Designing a minibinder against the very short patch repair endonuclease of Bifidobacterium choloepi

The surface this binder covers on the Bifidobacterium choloepi very short patch repair endonuclease is broad and chemically mixed. It takes in an N-terminal helix with exposed aliphatic side chains, a loop presenting proline and histidine, an aromatic cluster, and a long helix with lysine and arginine on its face. The binder is a 66-residue pair of helices lying across these features. All structures and binding effects described here come from computation, and none has been measured.

Target sequence: MTPEDRSRLMATIKSRNTKPEVFVRHLLWHAGYRYGLKSRLPGHPDLYLRKYHTAIFVNGCFWHRHPGCKMATSPKSNVEFWTAKFTANTARDRRVHDELRNEHHVRVIVIWECTIRRAMRRTDTESASALLASLEDFLTNPDSTGDYLEL

Starting binder: SRRFIEEDEEWLEKEIQEDYNYYKYLKKKKAKGKASKGEMEDIAILEELLAEDLEELEETEELLRQ

In silico complex, binder last:
């Protein structure tokens, strides 16, 4: 891709808006947790909690292929292209998580989009409380919760 | 490690190029009125994907520049 192509593409494509990321930031911030949004870590985690040596990834269910999830639909056109694309993306996810855990000694949380959207429902305060409790248990009990959590 | 970041940059560049090539093909097909409904959906998905991948590439390039 030439610089001219890259500039033209950026001018014509829509910015991604991830309200689930903002929700997770607010949930943790209001609970008293502090984090950086920019880190020098592989995979560019959405949040990094330095005090807890923990990176958080907010994964879109479609793109990161959440198993068994209604939001992880499969495009019907050009199946070969999309199959290869999803395979490559899930393999990269694994490589990034392994690099963080093994080479950087950073604990990893993955929060699926669907989990966050349930917590965002104003009529389902139990889901938001359960999400926060799961995060707090992992963050504050490292000796019993290991180094990888998937919600 | 710097090696991991360099390999990841190369991976992102390859992925973006593949996505962009397919995107250009579909945009030309749409302009001729020949894109199917599924191909129109692919265009929308590719636009979101390209936006995310380009942002990630820029962040990775920044890491390598120190």
């Amino acid at each position: 891709m030439t610089p001219e192509d890259r500039s033209r593409l950026m001018a014509t494509i829509k910015s991604r808006n991830t309200k689930p990321e903002v929700f997770v930031r607010h949930l943790l911030w209001h609970a008293g947790y502090r984090y950086g949004l920019k880190s020098r870590l592989p995979g560019h985690p959405d949040l990094y909690l330095r005090k807890y040596h923990t990176a958080i990834f907010v994964n879109g269910c479609f793109w990161h292929r959440h198993p068994g999830c209604k939001m992880a639909t499969s495009p019907k056109s050009n199946v070969e292209f999309w199959t290869a694309k999803f395979t490559a993306n899930t393999a990269r996810d694994r490589r990034v998580h392994d690099e963080l855990r093994n080479e950087h000694h950073v604990r990893v949380i993955v929060i699926w989009e669907c989990t966050i959207r349930r917590a965002m429902r104003r009529t389902d305060t139990e889901s938001a409380s359960a999400l926060l409790a799961s995060l707090e248990d992992f963050l504050t009990n490292p000796d019993s919760t290991g180094d990888y959590l998937e919600l | 490690s710097r090696r991991f970041i360099e390999e990841d940059e190369e991976w992102l560049e390859k992925e973006i190029q593949e996505d962009y090539n397919y995107y250009k093909y579909l945009k030309k097909k749409k302009a001729k009125g020949k894109a199917s409904k599924g191909e129109m959906e692919d265009i929308a998905i590719l636009e979101e994907l390209l936006a995310e991948d380009l942002e990630e590439l820029e962040e990775t390039e920044e890491l390598l520049r120190q």

Each step makes one or more replacements in the incumbent, the best binder so far, which is initially the starting design.

Step 1. Asp8Arg/Glu61Ala underperforms the incumbent in silico by a wide margin. In the starting binder, Asp8 on the first helix forms a salt bridge with target Arg92, and Glu61 on the second forms one with target Arg6. The variant has no reliably predicted binding arrangement, so its contacts cannot be read. Reversing one charge and deleting the other plausibly spoils the match to those arginines, but the two effects cannot be separated.

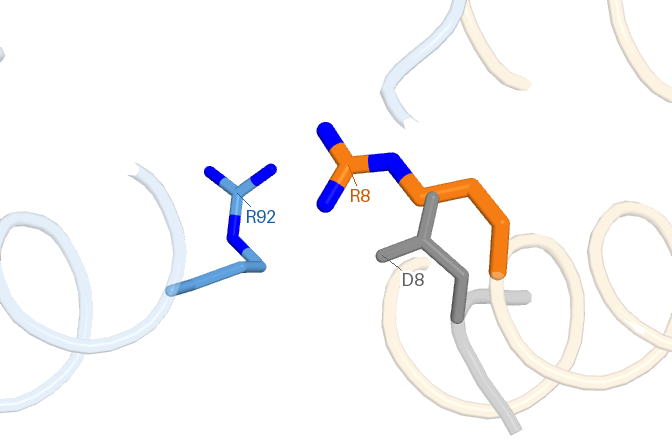
Asp8Arg beside target Arg92, with the old side chain in gray, the new one in orange and the target in blue. Only one of the repeated predictions is pictured each time, with dashes for its possible hydrogen bonds; some don't hold up in repeat predictions, and the text doesn't count them.

Step 2. Phe4Ile underperforms in silico. Binder Phe4, early in the first helix, rests against target Pro42, Arg95, Val96 and Glu99, spanning the loop and the long helix. Isoleucine keeps only Pro42, and binder Glu56 also loses its salt bridge to target Arg92. A shorter, branched side chain probably cannot cover the space that the ring does.

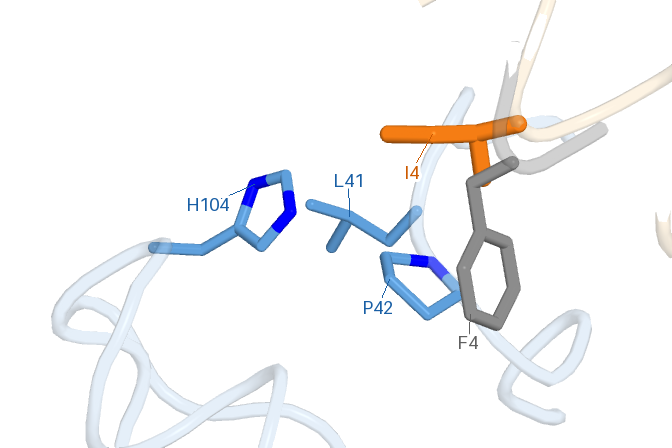
Phe4Ile near target Leu41, Pro42 and His104, with the old binder superimposed on the new pose.

Step 3. With Leu50Lys, the design underperforms the incumbent in silico. Binder Leu50, in the second helix, lies against target Leu9, whereas the lysine meets target Trp63. Binder Ile16 and Gln17 also let go of target Met1. A charge in this hydrophobic spot seems to loosen the modelled fit against the target's N-terminal region.

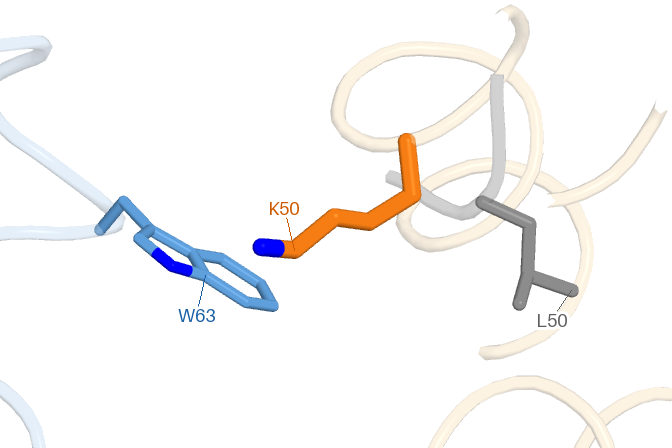
Leu50Lys and target Trp63, with the old binder overlaid on the new pose.

Step 4. Asp8Glu underperforms heavily in silico. The glutamate keeps the salt bridge to target Arg92 and adds contact with target Gly43 and His44. However, binder Phe4 leaves target Arg95 and Val96, and binder Trp11 leaves target Ala88. The extra methylene may push this end of the binder off the long helix, which suggests that length matters here even when charge is preserved.

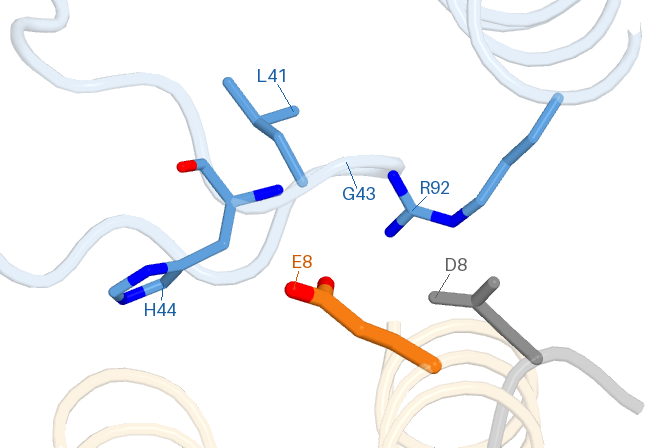
Asp8Glu among target Leu41, Gly43, His44 and Arg92.

Step 5. The pair Phe4Leu/Glu56Asp underperforms in silico. Binder Leu4 touches target His104 in place of all the ring's former partners. Binder Asp56 stays against target His44 but lacks the glutamate's salt bridge to target Arg92. Both replacements shorten a side chain's reach, and either could account for the result.

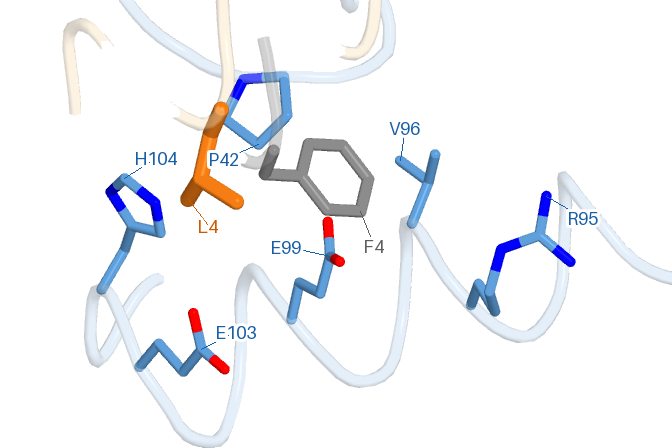
Phe4Leu with target Pro42, Arg95, Val96, Glu99, Glu103 and His104.

Step 6. Tyr20Thr/Glu56Gln underperforms the incumbent in silico. Binder Tyr20 covers target Met1, Asp5 and Leu9, while the smaller threonine reaches only Leu9. Binder Gln56 retains contact with target His44 but, being neutral, cannot form the salt bridge to target Arg92. Binder Phe4 and Trp11 also lose packing on the long helix. Reduced coverage and lost charge pairing are both reasonable explanations.

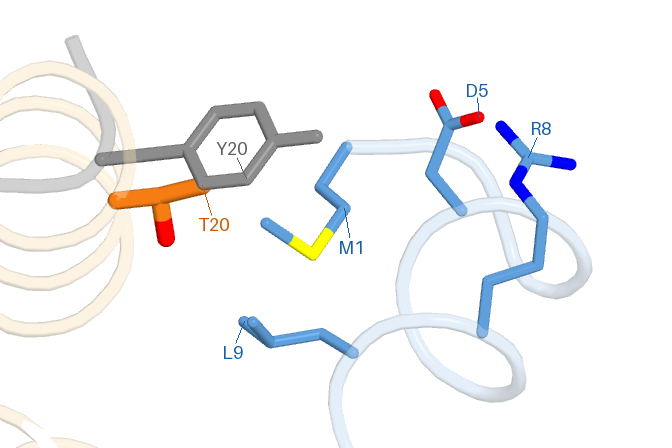
Tyr20Thr facing target Met1, Asp5, Arg8 and Leu9.

Step 7. The replacement Leu54Phe underperforms in silico. Binder Leu54 sits against target Arg6, Leu9 and Met10, and phenylalanine keeps these while adding target Met1. A salt bridge also appears between binder Glu62 and target Lys38. The contacts do not explain the decline, a reminder that touching more of the target need not improve a prediction.

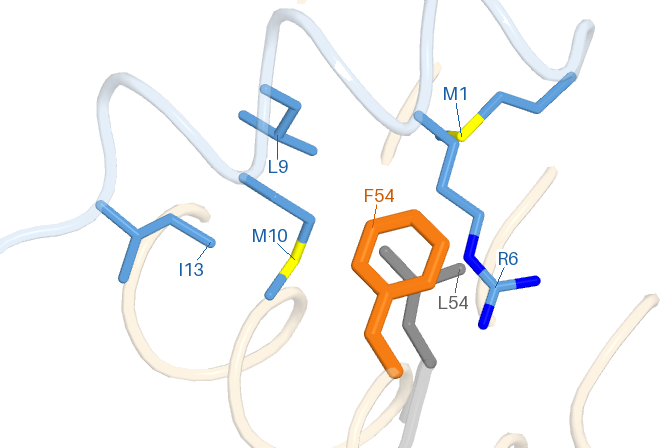
Leu54Phe alongside target Met1, Arg6, Leu9, Met10 and Ile13.

Step 8. Glu61Met yields a design that underperforms in silico. The binder's salt bridge from this position to target Arg6 disappears, and methionine finds no lasting partner. Binder Phe4 again slips off target Arg95 and Val96, and binder Trp11 off target Ala88. The acid may help set the binder's overall position. The starting design remains the incumbent.

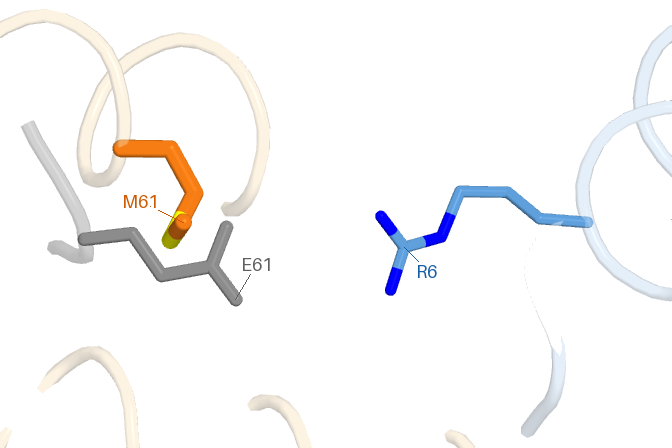
Glu61Met next to target Arg6.

Step 9. Ile45Tyr outperforms the incumbent in silico. Binder Ile45, in the second helix, contacts target Phe62 and Trp82 in the aromatic cluster. Tyrosine keeps both and extends to target Pro75. Nearby, binder Glu48 gains a hydrogen bond to target Trp63 and binder Leu49 meets target Trp82, although the backbone of binder Gly38 loses its hydrogen bond to target Ser77. A broad ring probably fills this patch of aromatics and proline more completely. Tyr45 is carried forward.

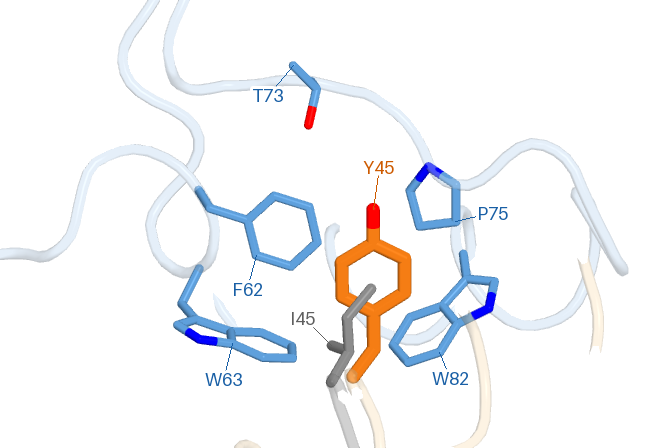
Ile45Tyr amid target Phe62, Trp63, Thr73, Pro75 and Trp82.

Step 10. Glu58Gln comes out about level with the new incumbent in silico. Although binder Glu58 pairs with target Arg6 in the starting design, in this incumbent it only grazes target Arg6 and Met10, as does glutamine. Contacts elsewhere are both gained and lost. The charge appears to contribute little in this setting, and the replacement is not kept.

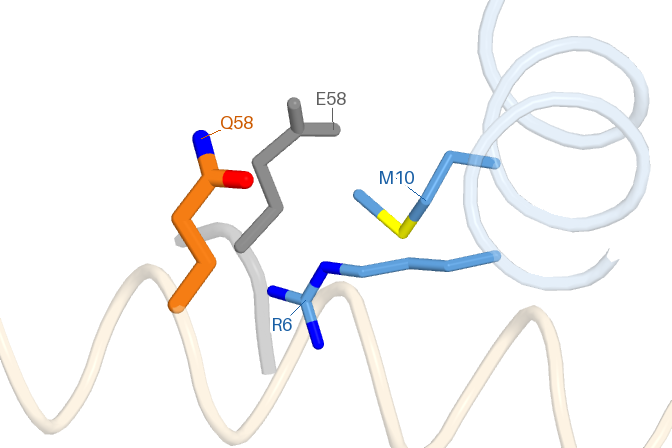
Glu58Gln near target Arg6 and Met10.

Step 11. Together, Glu18Phe/Asp42Ser underperform sharply in silico. Binder position 18 trades a salt bridge with target Lys85 for packing against target Phe81. Binder Ser42 preserves the aspartate's hydrogen bond and packing with target Trp82 and adds a hydrogen bond to target Ser77. Elsewhere, binder Glu48 leaves target Trp63, and binder Leu49 leaves target Lys85. The losses around that lysine are a plausible cause, but neither replacement is tested alone.

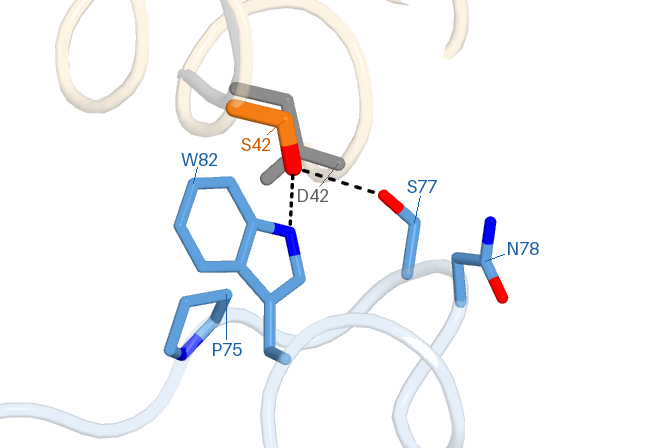
Asp42Ser with target Pro75, Ser77, Asn78 and Trp82.

Step 12. Glu52Asp roughly matches the incumbent in silico. Binder Glu52, which pairs with target Arg16 in the starting design, has no persistent partner in the incumbent, and aspartate merely brushes target Trp63. Shortening the side chain presumably costs little because it is hardly engaged. Glu52 stays.

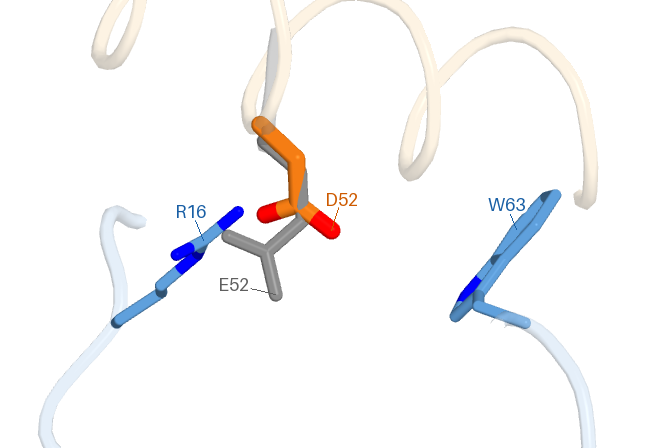
Glu52Asp beside target Arg16 and Trp63.

Step 13. Phe4Val underperforms the incumbent in silico. Like isoleucine, valine holds on to target Pro42 and gives up Arg95, Val96 and Glu99. Binder Trp11 and Glu48 also lose target Ala88 and Trp63, respectively. Every aliphatic residue tried at binder position 4 sheds those helix contacts, so hydrophobicity alone seems insufficient without the ring's size and shape.

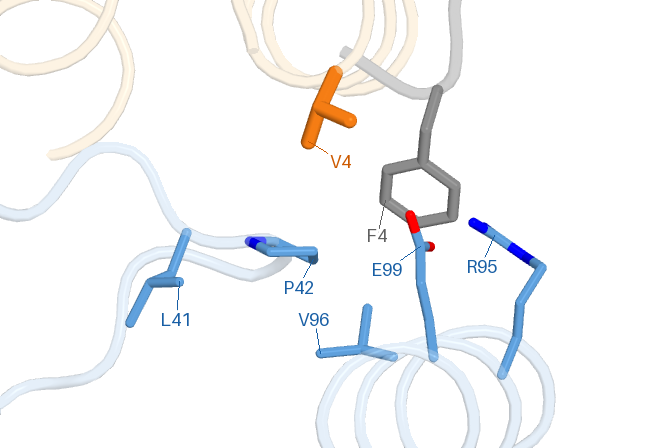
Phe4Val among target Leu41, Pro42, Arg95, Val96 and Glu99.

Step 14. With Asp19Ser/Glu55Tyr, the design outperforms the incumbent in silico. Binder Asp19 lies against target Lys85 and forms a salt bridge with it; serine offers a hydrogen bond instead, while binder Glu15 and Glu18 still supply negative charge. Binder Glu55 has no stable contact, but tyrosine settles onto target Ile13 and Arg16. Binder Glu58 also regains its salt bridge to target Arg6, though some contact with target Met1 is lost. The new aromatic packing is an attractive explanation, yet the serine may contribute too. Both replacements join Tyr45 in the incumbent.

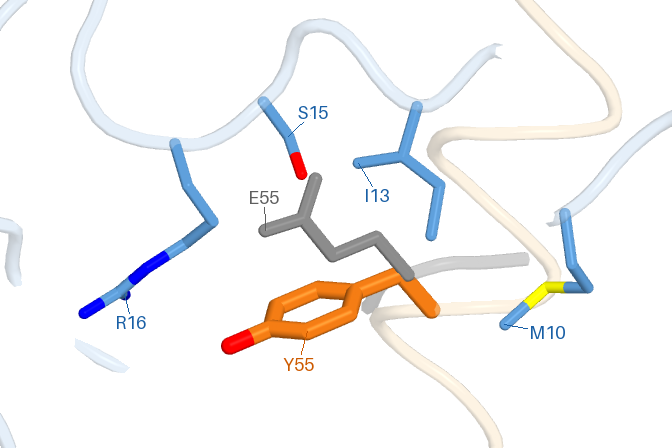
Glu55Tyr facing target Met10, Ile13, Ser15 and Arg16.

Step 15. Leu12His underperforms by a large margin in silico. Neither side chain makes steady contact with the target from this first-helix position, yet the binder shifts, and its Tyr20 loses target Met1 and Asp5. The leucine may support packing between the binder's own helices, a role for which the more polar histidine would be less suited.

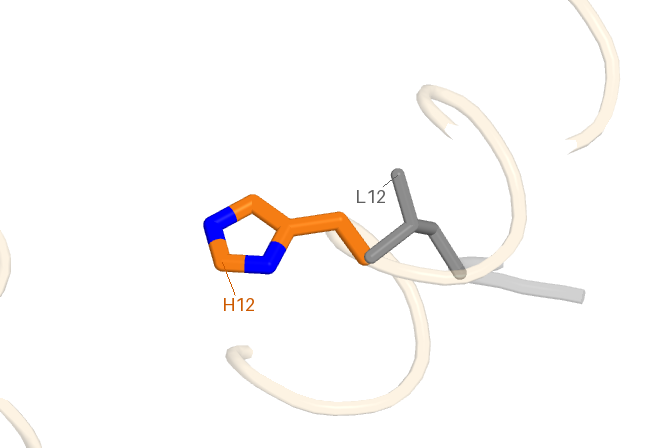
Leu12His, with no target residue close enough to be drawn.

Step 16. Ala44Gly/Ala51Gly strongly underperforms in silico. Binder position 44 has no regular target partner before or after, while position 51 loses its contact with target Ile13. The binder moves on the target, and its Tyr20 again loses interactions with target Met1 and Asp5. Glycine favors helices much less than alanine does, so a less stable second helix may add to the cost of the missing contact.

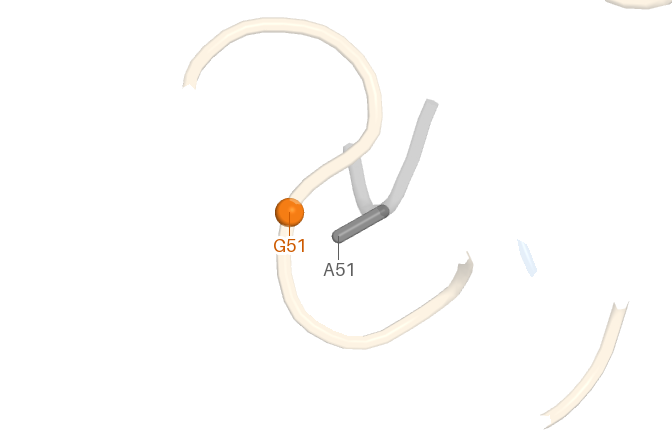
Ala51Gly, with the old binder superimposed on the new pose and no target residue near enough to be drawn.

Step 17. The Tyr22Asp variant underperforms severely in silico. Binder Tyr22, in the first helix, hydrogen bonds to target Asn78 and lies against both Asn78 and Phe81. Aspartate keeps only the Phe81 contact, and binder Glu56 loses packing against target His44 and Arg92. This site seems to suit tyrosine's combination of a ring and a far-reaching polar group, which a short acid cannot provide.

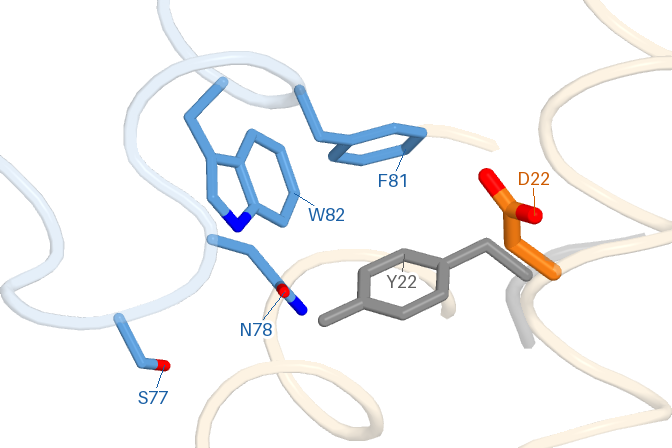
Tyr22Asp near target Ser77, Asn78, Phe81 and Trp82.

Step 18. Ile5Phe/Glu59Leu performs about on par with the incumbent in silico. Binder Phe5 adds target Leu41 to the existing contact with target Pro42. Binder Leu59 stays against target His44 but forfeits the glutamate's salt bridge to target Lys38, and binder Glu56 and Leu63 lose some packing. The effects may cancel, or each may be small. Neither replacement is kept.

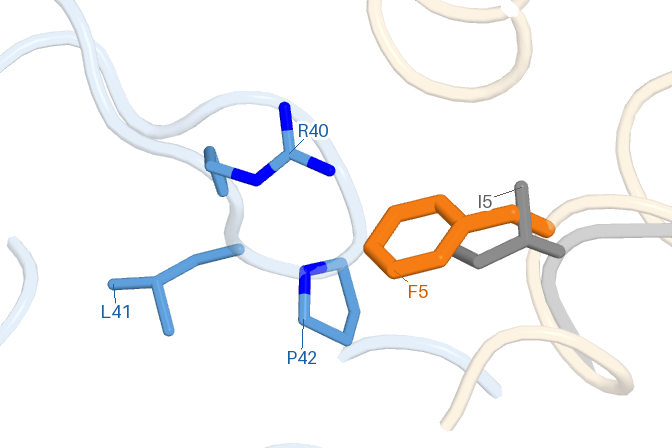
Ile5Phe alongside target Arg40, Leu41 and Pro42.

The best design overall is the incumbent from step 14, Asp19Ser/Ile45Tyr/Glu55Tyr. It far outperforms the starting binder in silico, and its interface is predicted with confidence.

Final binder: SRRFIEEDEEWLEKEIQESYNYYKYLKKKKAKGKASKGEMEDIAYLEELLAEDLYELEETEELLRQ

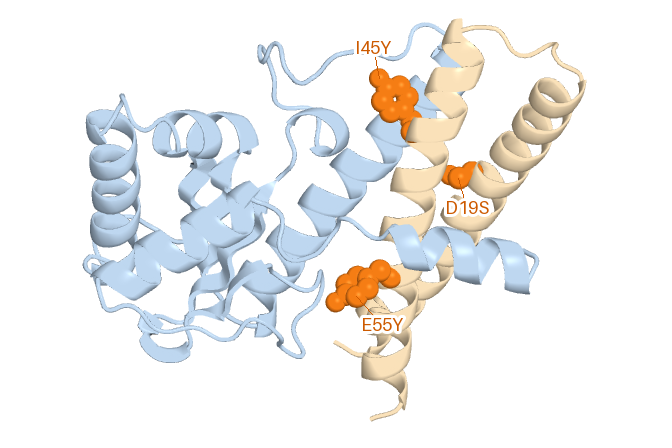
The whole final complex, with the target in pale blue, the binder in pale orange and the side chains that differ from the start as orange spheres.

Against this target, the predictions favor aromatic side chains where a ring can span neighboring features. Binder Phe4 links target Pro42 to the long helix, binder Tyr22 covers target Asn78 and Phe81, and binder Tyr45 reaches across target Phe62, Pro75 and Trp82. Single replacements support each of these. Binder Tyr20 and Tyr55, over the target's N-terminal region, also look useful, though that evidence comes from paired replacements. Around target Leu9, the predictions prefer leucine to lysine at binder position 50 and to phenylalanine at 54.

They also favor acids opposite the target's basic residues. Target Arg92 is best served by a short aspartate at binder position 8 and probably a glutamate at 56. Binder Glu61 is preferred to methionine near target Arg6, at least in the starting design. Binder Glu15 and Glu18 pair with target Lys85, with serine accommodated at 19. Binder positions 52 and 58 tolerate conservative replacements, and 5 and 59 tolerate the pair tried.

The changes to avoid, as far as predicted binding goes, are shrinking the binder's interface rings, lengthening its Asp8 and removing well-placed acids. The predictions also favor keeping binder Leu12 and the Ala44/Ala51 pair, which have little direct contact with the target but probably hold the helices in the shape this surface needs.